A phenylalanine on one strand of the target, 8-oxo-dGTP diphosphatase, stands out among the leucines and prolines around it. A helical minibinder lies across this largely nonpolar patch. Every structure and binding outcome here is predicted by computation, and none is measured.

Target sequence: MSDTPRKILLVAACALIDTDGRILLAQRPEGKSLAGLWEFPGGKVEPGETPEETLVRELEEELGIQTKIPCLAPLTFASHSYETFHLLMPLYICRRFEGIPTGREGQAIKWVRSNALRDYPMPPADEPLIPILQDLL

Starting binder: QLDEEEKEIIQFLVRMAKGIIKYNLERGKFTEEFFIDFMKSLRELFKENPEFDPYYYKIKEKFEKLAEEFFKKR

In silico complex, binder last:
Amino acid sequence: MSDTPRKILLVAACALIDTDGRILLAQRPEGKSLAGLWEFPGGKVEPGETPEETLVRELEEELGIQTKIPCLAPLTFASHSYETFHLLMPLYICRRFEGIPTGREGQAIKWVRSNALRDYPMPPADEPLIPILQDLL
Amino acid sequence: QLDEEEKEIIQFLVRMAKGIIKYNLERGKFTEEFFIDFMKSLRELFKENPEFDPYYYKIKEKFEKLAEEFFKKR
């Protein structure tokens, strides 16, 4: 282990975009690492899942919304080395979903204009995604 | 030699890269500059995980062929 590369953590994340072009952020709750930081909804890819399947599952679990794989468009990815692991995280966008997002796991959620994304402190891995989303919108 | 977890990571990378390339091509944002920057990001990931390095060149060759086909279809 000491002579092996960092373990790769596979995460899928989604920028939900409403009809006004706002992006949904979720705040990490107390008791988790990086508590208080705002992030794009998503989660760890489980064995045997595609990242799109992960997002369909996680968006329902975390926010209570339903979407379909064709509604998830892979825009870019984040790649970031932490002390003990390397994060690899495709960022999808989703403009079509059913339901009203609610923070079902105790997280605060906020619809944020793209030009205000930098007002919300985010993990280091997520920050480079901001200008890519701003160019999209 | 890759174990099963490492094979799953490589499959994930290929799926991710194909999807990102396809989507940005379809929306008119896939340029040679974008592709070059995208491949640099993949190279940096593989350098930080050297046991994957032999697969970098297989992935690079595949995506360079796809990019050539897309740009030539203008």

That phenylalanine is the target's Phe77, met by the binder's Met16 and Ile20 from helix 1 and Phe38 and Ser41 from helix 2. Nearby, the binder's Phe12 rests against the target's Leu10, Pro51, Leu88 and Pro90. All swaps are in the binder, and each mutant is compared with the parent sequence, the best design up to that point.

Q: After G19F and P50E, how well does this binder bind?

A: Probably far less well than before. In the parent sequence, Gly19 in helix 1 just grazes the target's Pro74, and Pro50 in helix 3 has no lasting contact. The mutant cannot be placed on the target with confidence. A phenyl ring may not fit where glycine sits, or losing proline may alter the start of helix 3. Neither swap is kept.

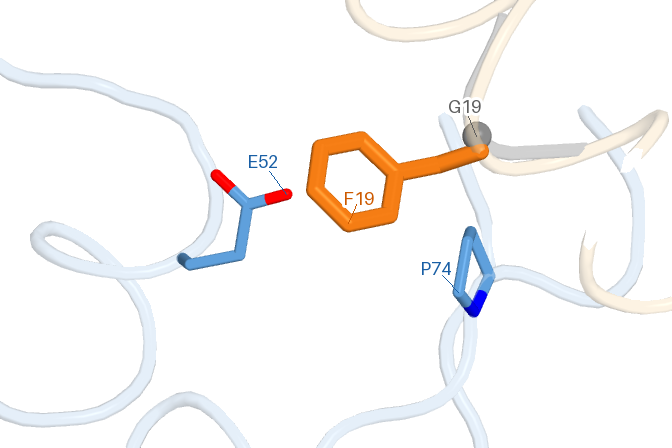
G19F, laid onto the parent sequence's pose near the target's Glu52 and Pro74, with the old side chain gray, the new one orange and target residues blue. The close-ups each come from a single predicted structure, whose polar contacts are dashed; the text counts only contacts that most of the models share.

Q: How is the thermodynamic favourability of binding affected by M16L?

A: It is predicted to go down. Met16 in helix 1 reaches the target's Phe77, Leu88 and Pro90, whereas leucine misses Leu88. The binder's Phe12, Arg15 and Ile20 also lose packing, although its Tyr23 gains the target's Leu136. Methionine's long, flexible chain seems to span this surface better than a branched one, and it stays.

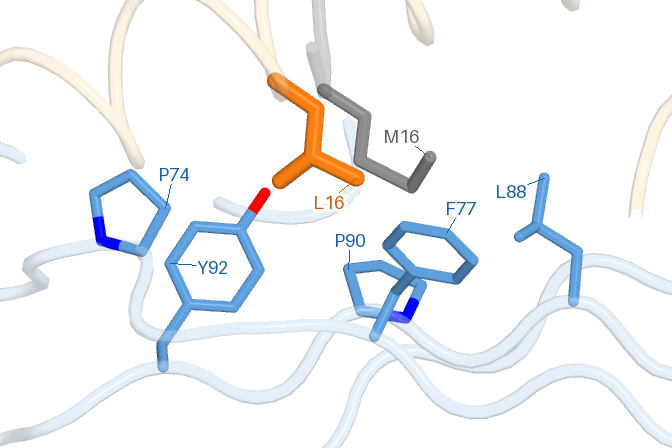
M16L among the target's Pro74, Phe77, Leu88, Pro90 and Tyr92.

Q: Does L45V make the binder stick better to the target?

A: Yes, predicted binding improves greatly. Leu45 in helix 2 lies against the target's His86 and Leu88, while valine keeps only Leu88. Less contact does not explain the gain, though a smaller side chain might let the helix settle more comfortably. Val45 joins the parent sequence.

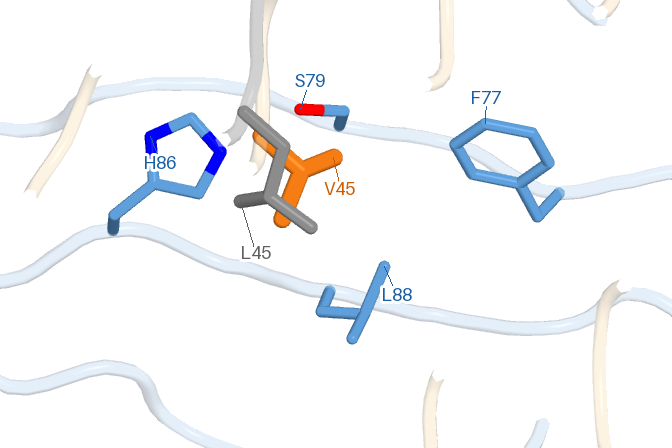
L45V beside the target's Phe77, Ser79, His86 and Leu88.

Q: Is the E5D mutant going to bind the target worse?

A: No, it is expected to bind about equally. Glu5, early in helix 1, only brushes the target's Lys7, and the shorter aspartate makes no consistent contact. There seems to be little to lose here, and the parent sequence is unchanged.

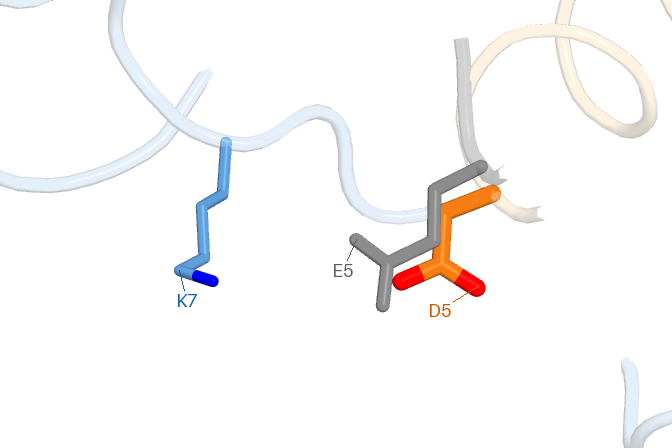
E5D near the target's Lys7.

Q: What should we expect of binding after L13H?

A: Probably a steep decline. Leu13 in helix 1 sits against the target's Leu88, and with histidine the prediction finds no reliable binding position. A polar ring is likely a poor partner for that hydrocarbon side chain, so the swap is dropped.

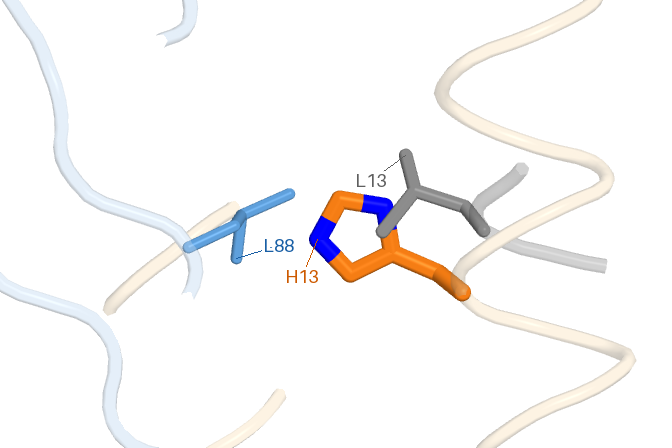
L13H next to the target's Leu88.

Q: How do I20V and N24V together affect the favourability of binding?

A: It falls sharply in the prediction. Ile20 covers the target's Pro74, Leu75, Thr76 and Phe77, but valine reaches only Pro74 and Leu75. One turn along helix 1, Asn24 hydrogen bonds to the target's Leu75 backbone, which a valine side chain cannot do, and Val24 leans on the target's Leu136 instead. The binder's Arg27 also comes near the target's like-charged Arg95. Either swap could be responsible, and both are discarded.

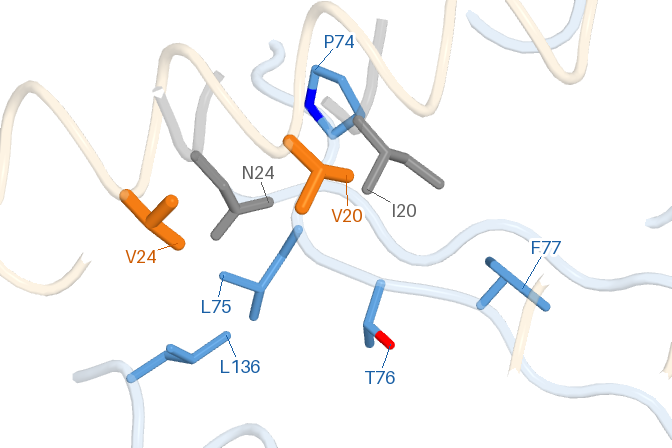
I20V and N24V with the target's Pro74, Leu75, Thr76, Phe77 and Leu136.

Q: Would N49G help the binder hold on to the target?

A: No, it makes predicted binding much worse. In the current parent sequence, Asn49 in the loop after helix 2 scarcely meets the target's Pro5, yet the glycine mutant has no dependable pose. So faint a contact cannot account for this. Glycine may make the loop too flexible, and Asn49 remains.

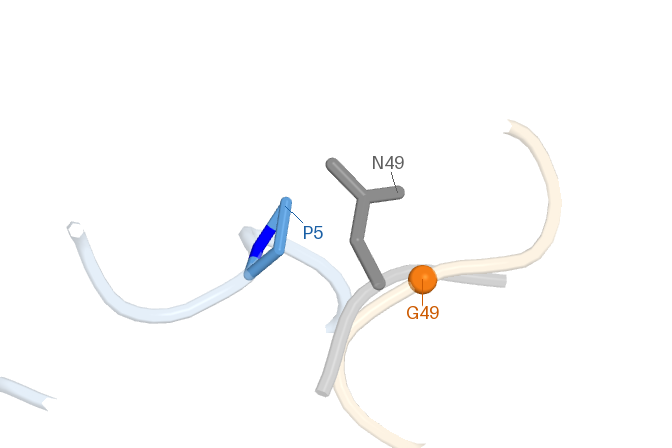
N49G near the target's Pro5.

Q: Is the mutant with R27I and F38W going to bind worse?

A: Yes, it is predicted to. Position 27 in helix 1 only skims the target's Leu75 and Leu136 with either side chain, and both rings at position 38 in helix 2 rest on the target's Phe77. Elsewhere, the binder's Glu48 loses the target's Ser81 and His86, while its Lys29 gains a salt bridge to the target's Asp135. The bulkier tryptophan may nudge helix 2, but its effect cannot be separated from that of R27I. Neither is adopted.

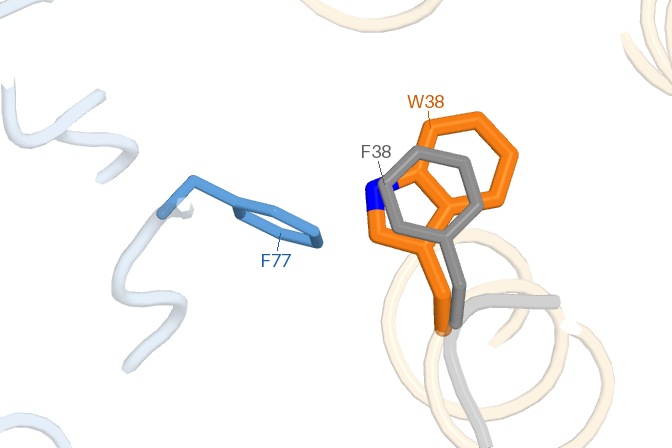
F38W against the target's Phe77.

Q: After L13A and F38L, how well does the binder bind?

A: Probably much more weakly. Both swaps shrink nonpolar side chains, Leu13 facing the target's Leu88 and Phe38 facing its Phe77, and no convincing complex emerges. Gaps at the interface or between the binder's helices are plausible, though the blame cannot be divided. The parent sequence stands.

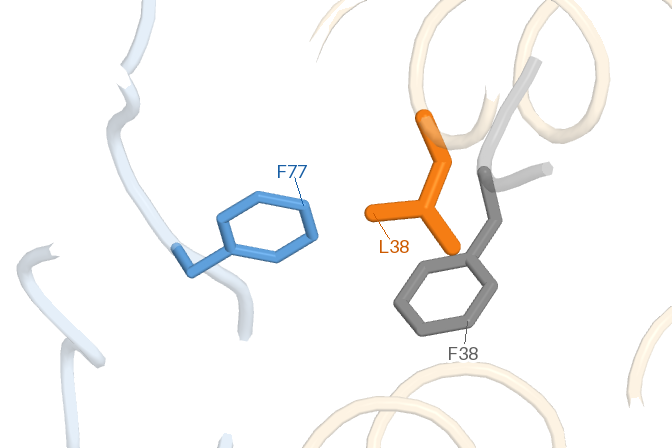
F38L beside the target's Phe77.

Q: What does I20E do to the thermodynamic favourability of binding?

A: It is computed to drop steeply. Ile20 lies over the target's strand from Pro74 to Phe77, and with glutamate there the binder has no trustworthy placement. Burying a carboxylate strips away its water, and these residues offer no positive charge in return, which probably explains the loss. Ile20 is retained.

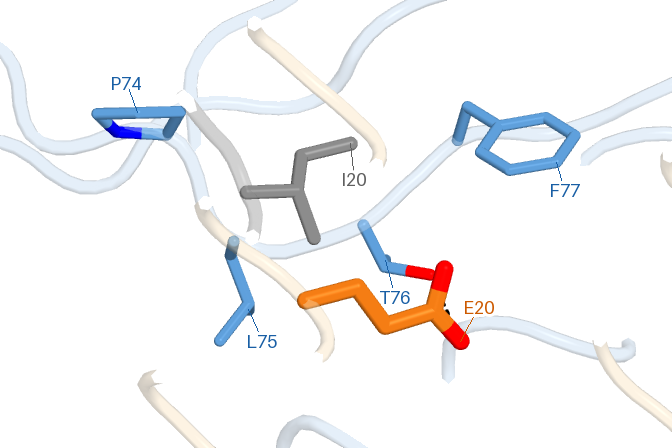
I20E by the target's Pro74, Leu75, Thr76 and Phe77.

Q: Do E5Y and Y23K make the binder stick better?

A: No, binding is predicted to be far worse. Where Glu5 hardly reaches the target's Lys7, Tyr5 packs against it and hydrogen bonds to the target's Ile8 backbone. Further along helix 1, Tyr23 covers the target's Ala73, Pro74, Leu75 and Ile93, while lysine keeps only Ala73 and Pro74. Losing that nonpolar cover may outweigh the new contacts, although Tyr5 could carry its own cost. Both swaps are set aside.

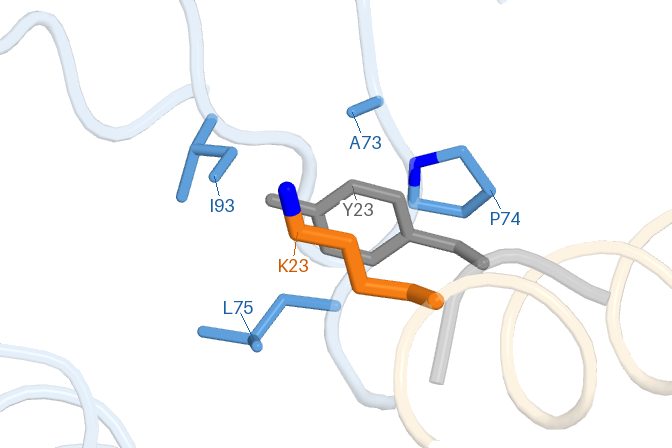
Y23K with the target's Ala73, Pro74, Leu75 and Ile93.

Q: Will the Y23E mutant bind the target worse?

A: Yes, according to the prediction. Like lysine, glutamate keeps the target's Ala73 and Pro74 but loses Leu75 and Ile93. Opposite charges give up the same contacts, suggesting that the broad tyrosine ring is what suits this spot. Tyr23 stays.

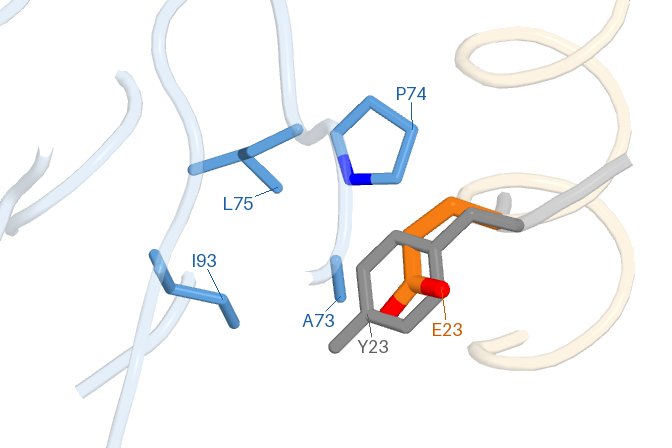
Y23E with the target's Ala73, Pro74, Leu75 and Ile93.

Q: With N49Q, how well does this binder bind?

A: Probably about as well as before. Asn49 just grazes the target's Pro5, whereas the longer glutamine hydrogen bonds to its Arg6 backbone and packs against its Ile8. These contacts bring no clear benefit, so the swap is not kept. The loop apparently accepts either amide, though not glycine.

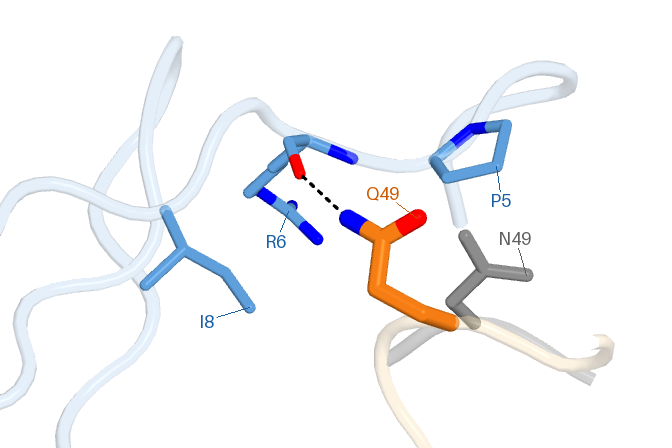
N49Q near the target's Pro5, Arg6 and Ile8.

Q: How does the favourability of binding respond to F52Y?

A: It goes down in the model. Phe52 in helix 3 only brushes the target's Ile8 in this parent sequence, and tyrosine packs against it more fully. The binder's Arg15 loses the target's Thr50, but other contacts appear, so the interface offers no clear explanation. Perhaps the added hydroxyl fits poorly within the binder. Phe52 remains.

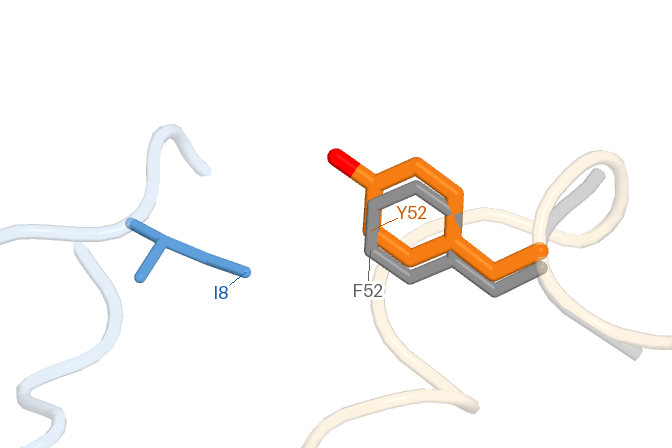
F52Y beside the target's Ile8.

Q: Does pairing R15H with N24Y make the binder stick better?

A: Yes, it improves predicted binding. Arg15 in helix 1 touches the target's Thr50 and forms a salt bridge with its Glu52. Histidine instead packs against Pro51 and Glu52 and hydrogen bonds to the latter. Tyr24 preserves the hydrogen bond from Asn24 to the target's Leu75 backbone and adds packing on that leucine, although the binder's Tyr23 loses the target's Pro74. Both new rings combine a polar link with surface contact, which may be the advantage, but neither can be credited alone. Both enter the parent sequence.

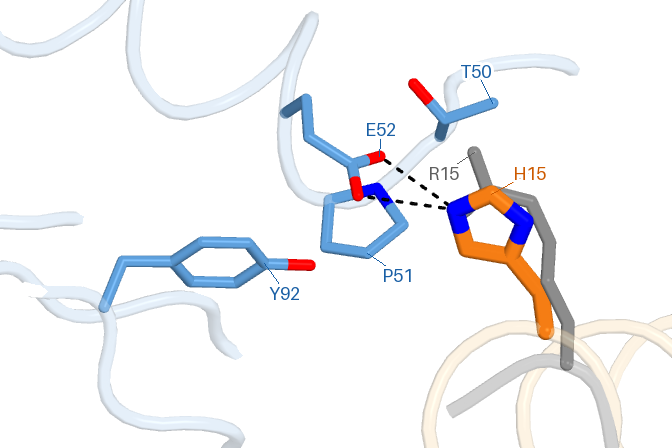
R15H with the target's Thr50, Pro51, Glu52 and Tyr92.

Q: In this new background, is the E5D mutant going to bind worse?

A: No, the two are predicted to bind about equally. Glu5 now forms a salt bridge with the target's Lys7, and aspartate gives it up. A charge pair at the rim probably adds little because water competes for both partners. Glu5 is left in place.

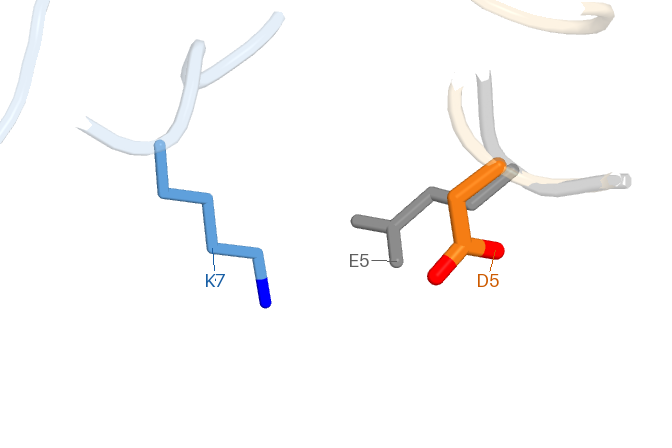
E5D and the target's Lys7.

Q: After L13I, how well does this binder bind?

A: Probably better than before. Isoleucine rests on the target's Leu88 just as leucine does, and the gains appear in helix 2. The binder's Val45 now reaches the target's Phe77, while its Glu48 packs against the target's Ile8 and hydrogen bonds to His86. Unlike histidine or alanine, isoleucine preserves both nonpolar character and bulk, and its different branching may seat the helices better. Ile13 is carried forward.

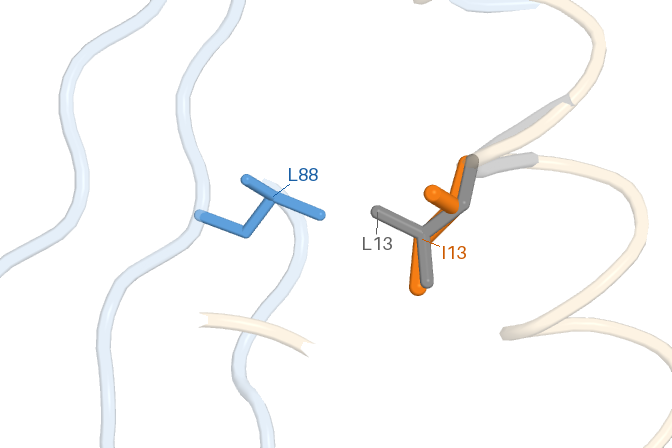
L13I against the target's Leu88.

Q: How is the thermodynamic favourability of binding affected by M16I and I20L?

A: It is predicted to go down a long way. Ile16 keeps only the target's Pro90, losing methionine's contacts with Phe77 and Leu88, while Leu20 meets the same residues as Ile20. The contacts just gained by the binder's Val45 and Glu48 disappear too. Together with M16L, this points toward lost reach at position 16, though I20L may contribute. Neither swap is kept.

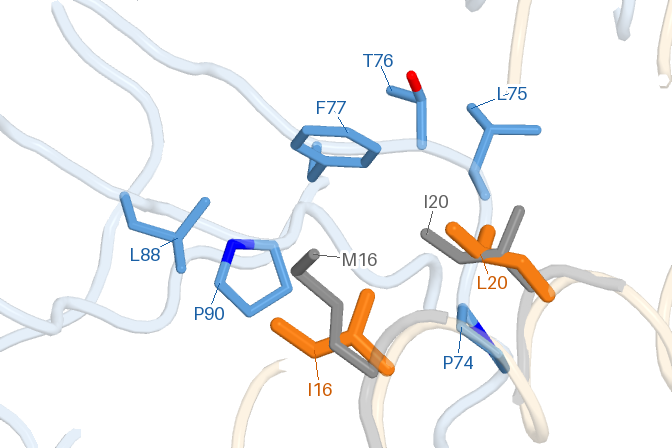
M16I and I20L among the target's Pro74, Leu75, Thr76, Phe77, Leu88 and Pro90.

The best design overall carries L13I, R15H, N24Y and L45V. It has a confidently modelled interface and is predicted to bind far better than the starting binder.

Final binder: QLDEEEKEIIQFIVHMAKGIIKYYLERGKFTEEFFIDFMKSLREVFKENPEFDPYYYKIKEKFEKLAEEFFKKR

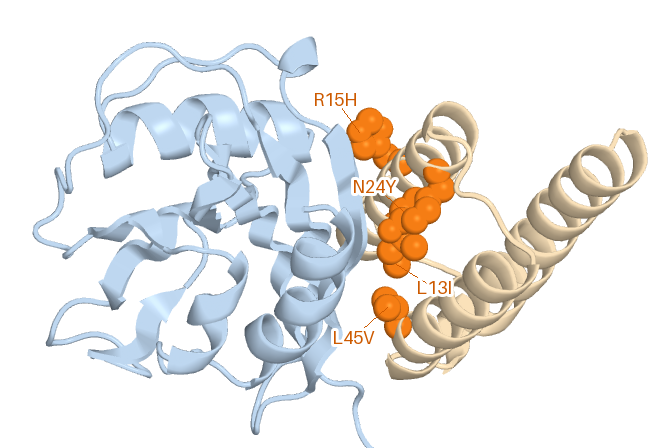
The whole final complex, with the target pale blue, the binder pale orange and the side chains that differ from the start as orange spheres.

For this target, the predictions favor a closely fitted nonpolar face over its Phe77, Leu88 and Pro90. On the binder, that means isoleucine at 13 and 20, the long methionine at 16 and a compact valine at 45, alongside Phe12 and Phe38, which persist throughout. Around that centre they favor Tyr23 over the target's Leu75 and Ile93 and, as a pair, His15 and Tyr24, which pack while hydrogen bonding to the target's Glu52 and Leu75 backbone.

The same predictions argue against histidine at binder position 13, a branched replacement for Met16, charge at 20 or 23, glycine at 49 and tyrosine at 52. Extra polar contacts at the rim bring little computed benefit, so the shape of the side chains covering the target's strands deserves attention first.